The site on this PerC family transcriptional regulator, from the Klebsiella/Raoultella group, posed a problem of mixed chemistry. Its helices interspersed nonpolar side chains with arginines and acidic residues, so a binder had to cover greasy patches while accommodating charges of both signs.

Target sequence: MSRSAKRPPLVAVTPAAMEIEQRAIARENKGQYRLAARLWLECMDAATGEVERARIAIRRDQCIGRGNRLRQGCYAGICATSGVIYD

Starting design, a 69-residue minibinder: MKKETNIEALEELQIQKNILKKHMKELEEELKKGGEEAEEIKRELRILKKYYDRYKKLIEEYKKQLQQQ

Here is the predicted structure of the unmutated complex.
């Protein structure tokens, strides 16, 4: 069972933060990691629990790392300047 | 049970504080470029600094409570 199309686990429990979390995940699924990271930051601001916020911040860090990895690949292929554009 | 929860919360806050500091440094570097996203970057930095300072205070409070127990 090494087929992994698994969705990442949810970390928000505050209702307002949960709504923003879903939007952040949707942006990640479209490869729009910079926009998703912005949404994760808004998710942190909406959350009421301190541990909840810390977990959201870790999730945001994973999002940013993924975007940096993809951007480096695109950036290395110079022709991708037209494809790297601003999420 | 309460003590274990406080220790786990302290560890997560410390990790989160370090992550926020890392991202602040990255955004400050982007801001130096003076690109067209400077206003968005400044807004993000303001939020990150708010939570960085908040987590520093919470960490100190949790350490204080653990010492008093």
């Amino acid at each position: 069972m090494s087929r992994s199309a698994k969705r990442p686990p949810l970390v928000a429990v505050t209702p307002a933060a949960m709504e923003i979390e879903q939007r952040a995940i949707a942006r990640e699924n479209k490869g729009q990691y910079r926009l998703a990271a912005r949404l994760w930051l808004e998710c942190m601001d909406a959350a009421t629990g301190e541990v909840e916020r810390a977990r959201i911040a870790i999730r945001r860090d994973q999002c940013i790392g993924r975007g940096n990895r993809l951007r480096q690949g695109c950036y290395a292929g110079i022709c991708a300047t037209s494809g790297v554009i601003y999420d | 049970m309460k003590k274990e929860t406080n220790i786990e919360a302290l560890e997560e806050l410390q990790i989160q504080k370090n992550i926020l500091k890392k991202h602040m440094k990255e955004l400050e570097e982007e801001l130096k470029k003076g690109g067209e996203e400077a206003e968005e970057i400044k807004r993000e930095l303001r939020i990150l600094k708010k939570y960085y300072d908040r987590y520093k205070k919470l960490i100190e409070e949790y350490k204080k409570q653990l010492q008093q127990q």

All structures and binding outcomes were computed from modeled complexes, not measured. Each mutant was made from, and compared with, the incumbent, meaning the best design so far.

## Mutant 1

Introduced into the binder, lysine 22 to valine and glutamate 37 to aspartate severely compromised predicted affinity. Lys22, in helix 1, had grazed target Asp61, and Glu37, in the loop, had formed a salt bridge with target Arg34. The mutant could not be placed reliably, so contacts could not explain the loss. The starting design remained the incumbent.

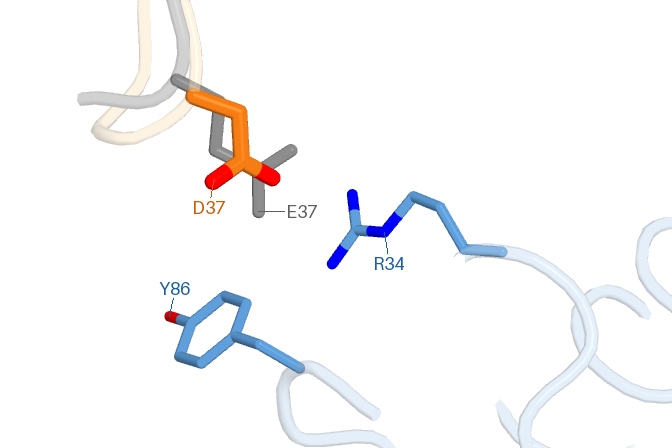
Glutamate 37 to aspartate, overlaid on the earlier pose, with the old side chain gray, the new one orange, and target Arg34 and Tyr86 blue. These views use one predicted model apiece and draw its polar contacts as dashes; the text follows the consensus of the predictions, so the two can differ.

## Mutant 2

Per the model, leucine 13 to phenylalanine, glutamate 40 to glutamine and isoleucine 47 to leucine together boosted affinity. Leu13 had only brushed target Ala54, whereas Phe13 lay against target Glu50 and Val51. In helix 2, Gln40 still touched target Arg38 without the salt bridge, and Leu47 reached target Asp45 as well as Leu41. Broader packing may have helped, though no change was isolated. All three were carried forward.

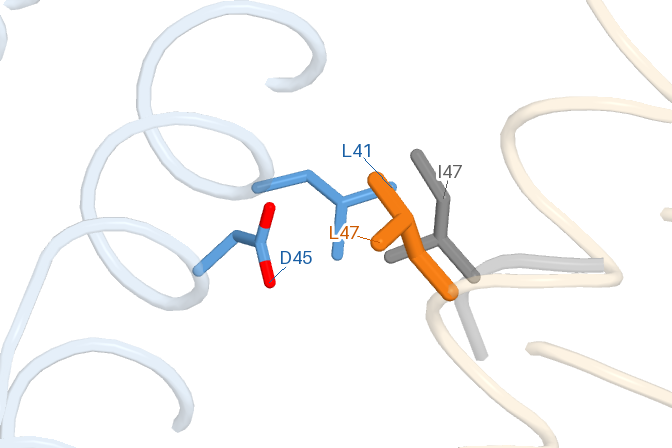
Isoleucine 47 to leucine, with target Leu41 and Asp45.

## Mutant 3

The predicted effect of tyrosine 55 to phenylalanine on affinity was beneficial. Removing the hydroxyl cost a hydrogen bond to the backbone of target Glu50, but the ring now rested on target Ala54 as well as Arg53. Binder Phe13 also reached that alanine, suggesting that this patch preferred nonpolar cover. The change was kept.

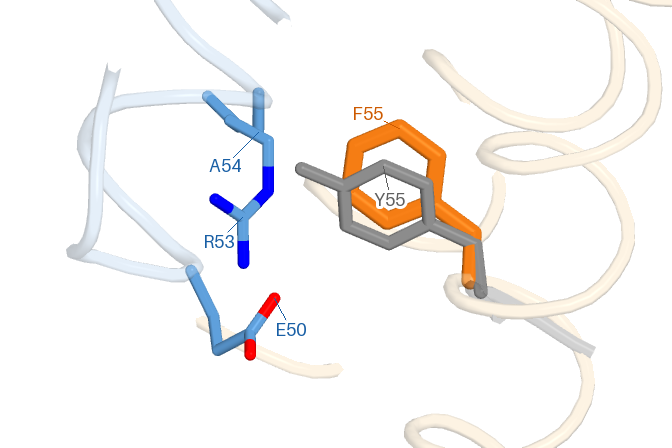
Tyrosine 55 to phenylalanine, with target Glu50, Arg53 and Ala54.

## Mutant 4

With glutamine 16 to arginine and phenylalanine 55 to glutamate in place, predicted binding was weaker than the incumbent's. Arg16 lost glutamine's hydrogen bond to the target backbone and brought positive charge near target Arg55. Glu55 gave up the ring's packing on target Arg53 and scarcely reached Ala54. Repulsion or lost nonpolar cover could have been responsible, and neither change was kept.

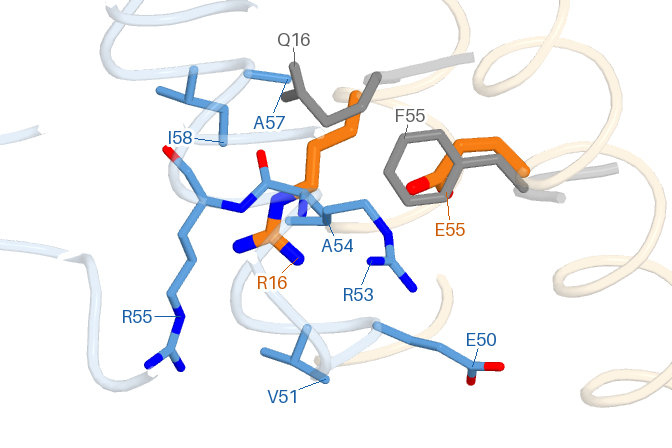
Glutamine 16 to arginine and phenylalanine 55 to glutamate, with target Arg53, Ala54, Arg55 and Ile58.

## Mutant 5

Against the target, the form with glutamine 16 to alanine and lysine 25 to arginine was predicted to perform far better than the incumbent. Gln16 had touched target Ala54, Ala57 and Ile58. Ala16 touched only Ala54, while binder Ile15 and Ile19 gained packing on target Ile58. Position 25 made no lasting contact either way, so the smaller residue at 16 plausibly let helix 1 settle closer, although it was not tested alone. Both changes were carried forward.

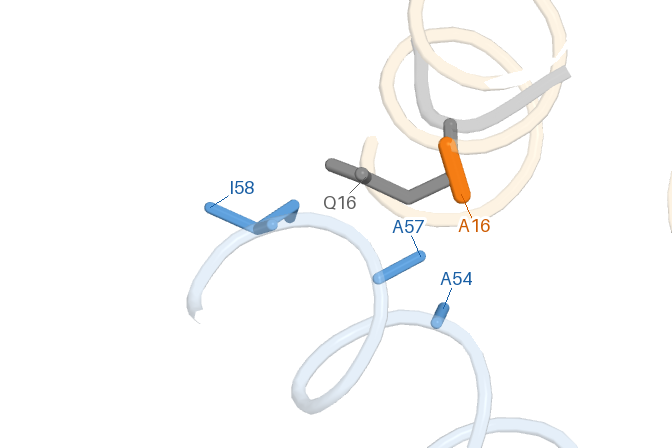
Glutamine 16 to alanine, with target Ala54, Ala57 and Ile58.

## Mutant 6

Glutamate 12 to aspartate, glutamate 44 to glutamine and leucine 58 to glycine yielded a binder expected to grip less firmly than the incumbent. Asp12 preserved the salt bridge to target Arg55, but Gln44 lost one to target Arg38, and Gly58 lost leucine's contact with target Glu50. Either loss, or glycine's tendency to loosen helices, may have mattered. The incumbent stood.

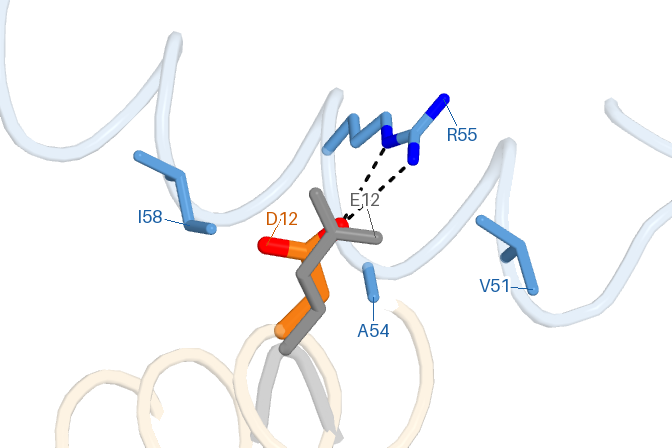
Glutamate 12 to aspartate, with target Val51, Ala54, Arg55 and Ile58.

## Mutant 7

Introducing glutamate 8 to serine left predicted affinity essentially conserved. Neither side chain engaged the target consistently, which probably explained the indifference. The change was not adopted.

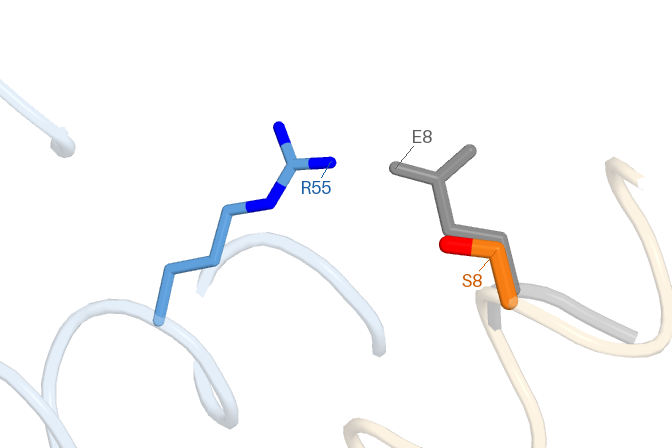
Glutamate 8 to serine, with target Arg55.

## Mutant 8

Per the model, lysine 22 to arginine probably did not alter affinity. In the incumbent, Lys22 formed a salt bridge with target Asp61, and arginine did likewise, so either cation appeared adequate. Lysine stayed.

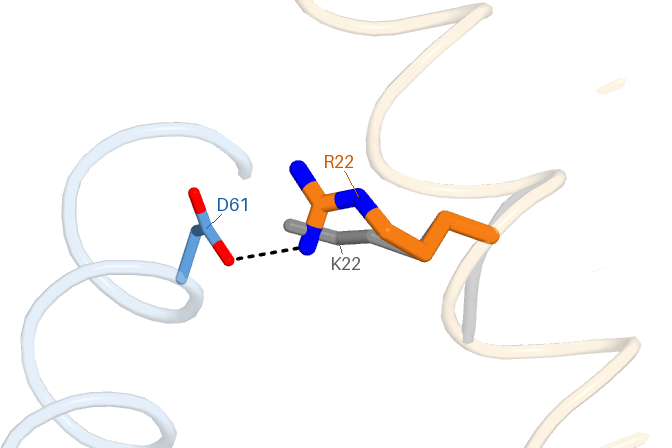
Lysine 22 to arginine, with target Asp61.

## Mutant 9

For glutamate 12 to lysine with arginine 54 to tyrosine, the expected effect on affinity was negligible. Lys12 replaced a salt bridge to target Arg55 with a like-charge pairing. Tyr54 exchanged a salt bridge to target Glu50 for packing and a hydrogen bond with target Arg53, while binder Tyr62 hydrogen-bonded to that glutamate. Gains may have offset losses, and the incumbent stood.

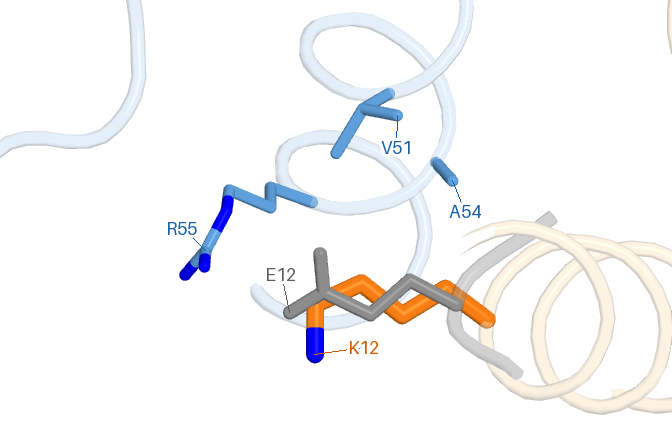
Glutamate 12 to lysine, with target Val51, Ala54 and Arg55.

## Mutant 10

With glutamate 12 to isoleucine in place, modeled binding was about the same as the incumbent's. Ile12 leaned on target Ala54 instead of pairing with Arg55, suggesting that the salt bridge was dispensable or replaceable by packing. Glutamate was retained.

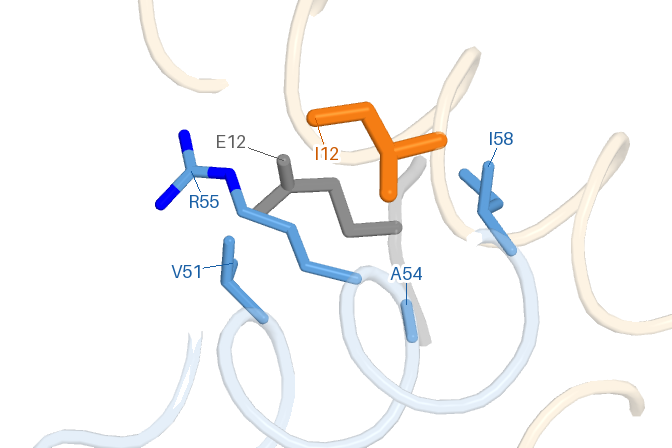
Glutamate 12 to isoleucine, with target Val51, Ala54, Arg55 and Ile58.

## Mutant 11

The form with isoleucine 19 to lysine, glutamate 37 to aspartate and tyrosine 51 to tryptophan was predicted to perform on a par with the incumbent. Lys19 traded packing on target Ile58 for a salt bridge to Asp61, and Asp37 maintained the incumbent's pairing with target Arg38. Trp51 reproduced tyrosine's contacts with target Met44, Asp45 and Arg53, including the hydrogen bond to Asp45, so another aromatic donor seemed acceptable. None was kept.

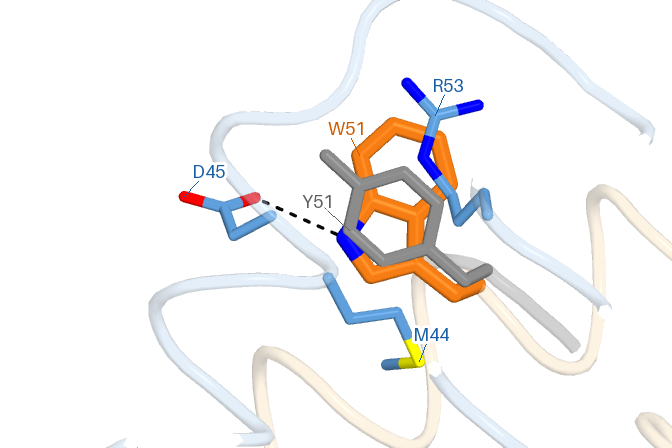
Tyrosine 51 to tryptophan, with target Met44, Asp45 and Arg53.

## Mutant 12

Isoleucine 19 to phenylalanine, histidine 23 to lysine and tyrosine 51 to asparagine yielded a binder with a weaker computed grip than the incumbent's. Phe19 kept isoleucine's partners, but Lys23 lost histidine's hydrogen bonds to target Arg60 and Asp61, and Asn51 touched only target Met44. The salt bridges from binder Lys22 and Arg54 also disappeared. The losses at 23 and 51 were plausible causes but could not be separated. The mutant was dropped.

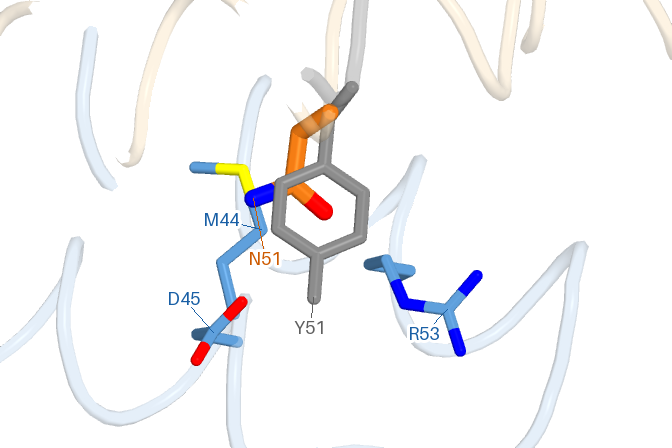
Tyrosine 51 to asparagine, with target Met44, Asp45 and Arg53.

## Mutant 13

Introduced alone, isoleucine 19 to leucine conserved predicted affinity. Both isomers lay against target Ile58 and Asp61, so the exact branching apparently mattered little. Isoleucine stayed.

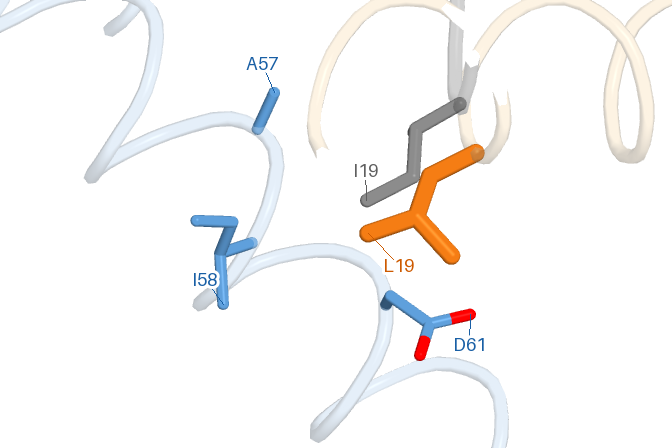
Isoleucine 19 to leucine, with target Ala57, Ile58 and Asp61.

## Mutant 14

Per the model, isoleucine 19 to valine, histidine 23 to asparagine and arginine 43 to lysine probably left affinity unaltered. Val19 no longer reached target Ile58, and position 43 still had no stable partner. Asn23 lost histidine's packing but preserved the hydrogen bonds to target Arg60 and Asp61, which may have been that position's main contribution. The incumbent was retained.

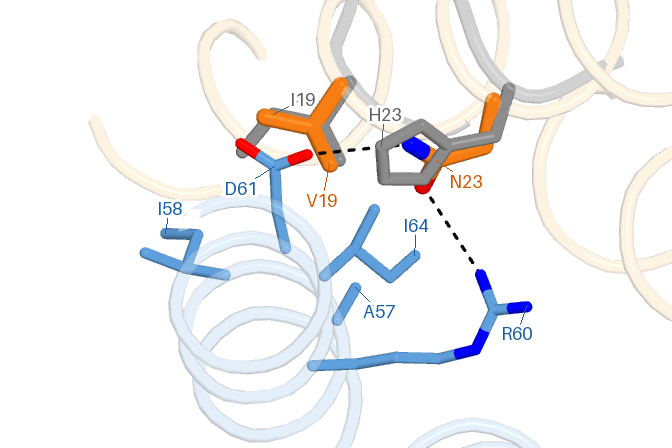
Histidine 23 to asparagine and isoleucine 19 to valine, with target Ile58, Arg60, Asp61 and Ile64.

## Mutant 15

For lysine 50 to arginine, no appreciable effect on affinity was predicted. Both residues formed a salt bridge with target Asp45, suggesting that charge mattered more than shape. Lysine was kept.

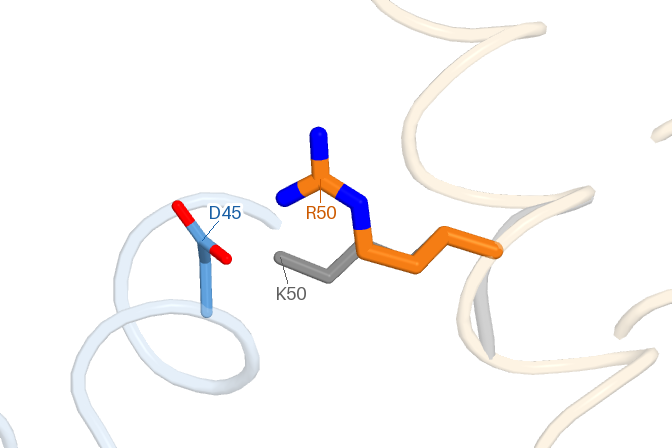
Lysine 50 to arginine, with target Asp45.

## Mutant 16

With glutamate 12 to threonine and alanine 16 to leucine in place, predicted binding was far weaker than the incumbent's. Thr12 lost hold of target Arg55. Leu16 reached target Ala57 as well as Ala54, but binder Phe13 left target Val51, and binder Ile15 and Ile19 left target Ile58. Since position 12 had tolerated other substitutions, the likelier explanation was that leucine's bulk propped helix 1 away. Both changes were discarded.

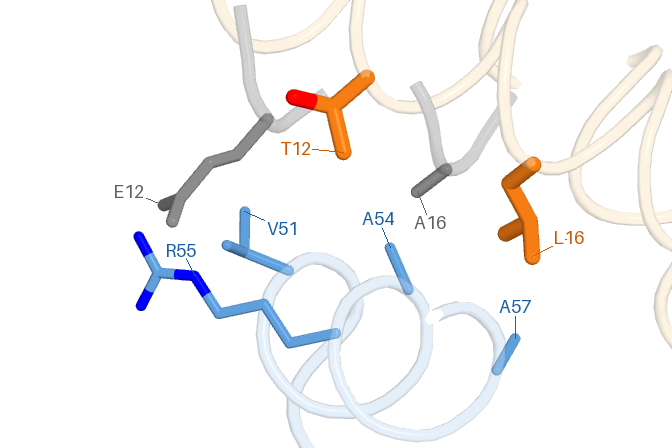
Alanine 16 to leucine and glutamate 12 to threonine, with target Val51, Ala54, Arg55 and Ala57.

## The resulting design

The best design overall was mutant 5, predicted to bind far better than the start and modeled with a confident interface. It carried Phe13, Ala16, Arg25, Gln40, Leu47 and Phe55.

Final sequence: MKKETNIEALEEFQIAKNILKKHMRELEEELKKGGEEAEQIKRELRLLKKYYDRFKKLIEEYKKQLQQQ

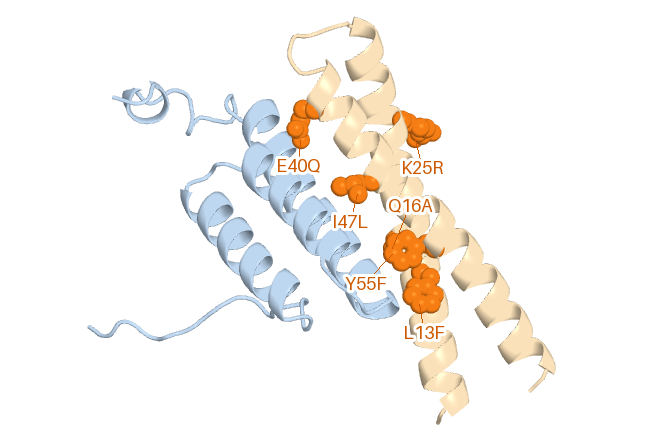
The whole final complex, with the target pale blue, the binder pale orange and side chains that differ from the start as orange spheres.

On binder helix 1, the predictions favored a small residue at 16 facing target Ala54, surrounded by nonpolar side chains: Phe13 on target Val51, and Ile15 and Ile19 on target Ile58. Position 23 suited histidine or asparagine, hydrogen-bonded to target Arg60 and Asp61. On helix 2, they favored an aromatic hydrogen-bond donor at 51, phenylalanine at 55, and leucines at 47, 48 and 58. Binder Lys22, Glu44 and Lys50 complemented target Asp61, Arg38 and Asp45 respectively, while binder positions 8, 12 and 19 allowed some variety.

The predictions argued against bulk at 16, charge at 55, valine at 22, lysine at 23, a short polar residue at 51, and losing the acid at 44 or the side chain at 58, although each warning came from a mutant with more than one change.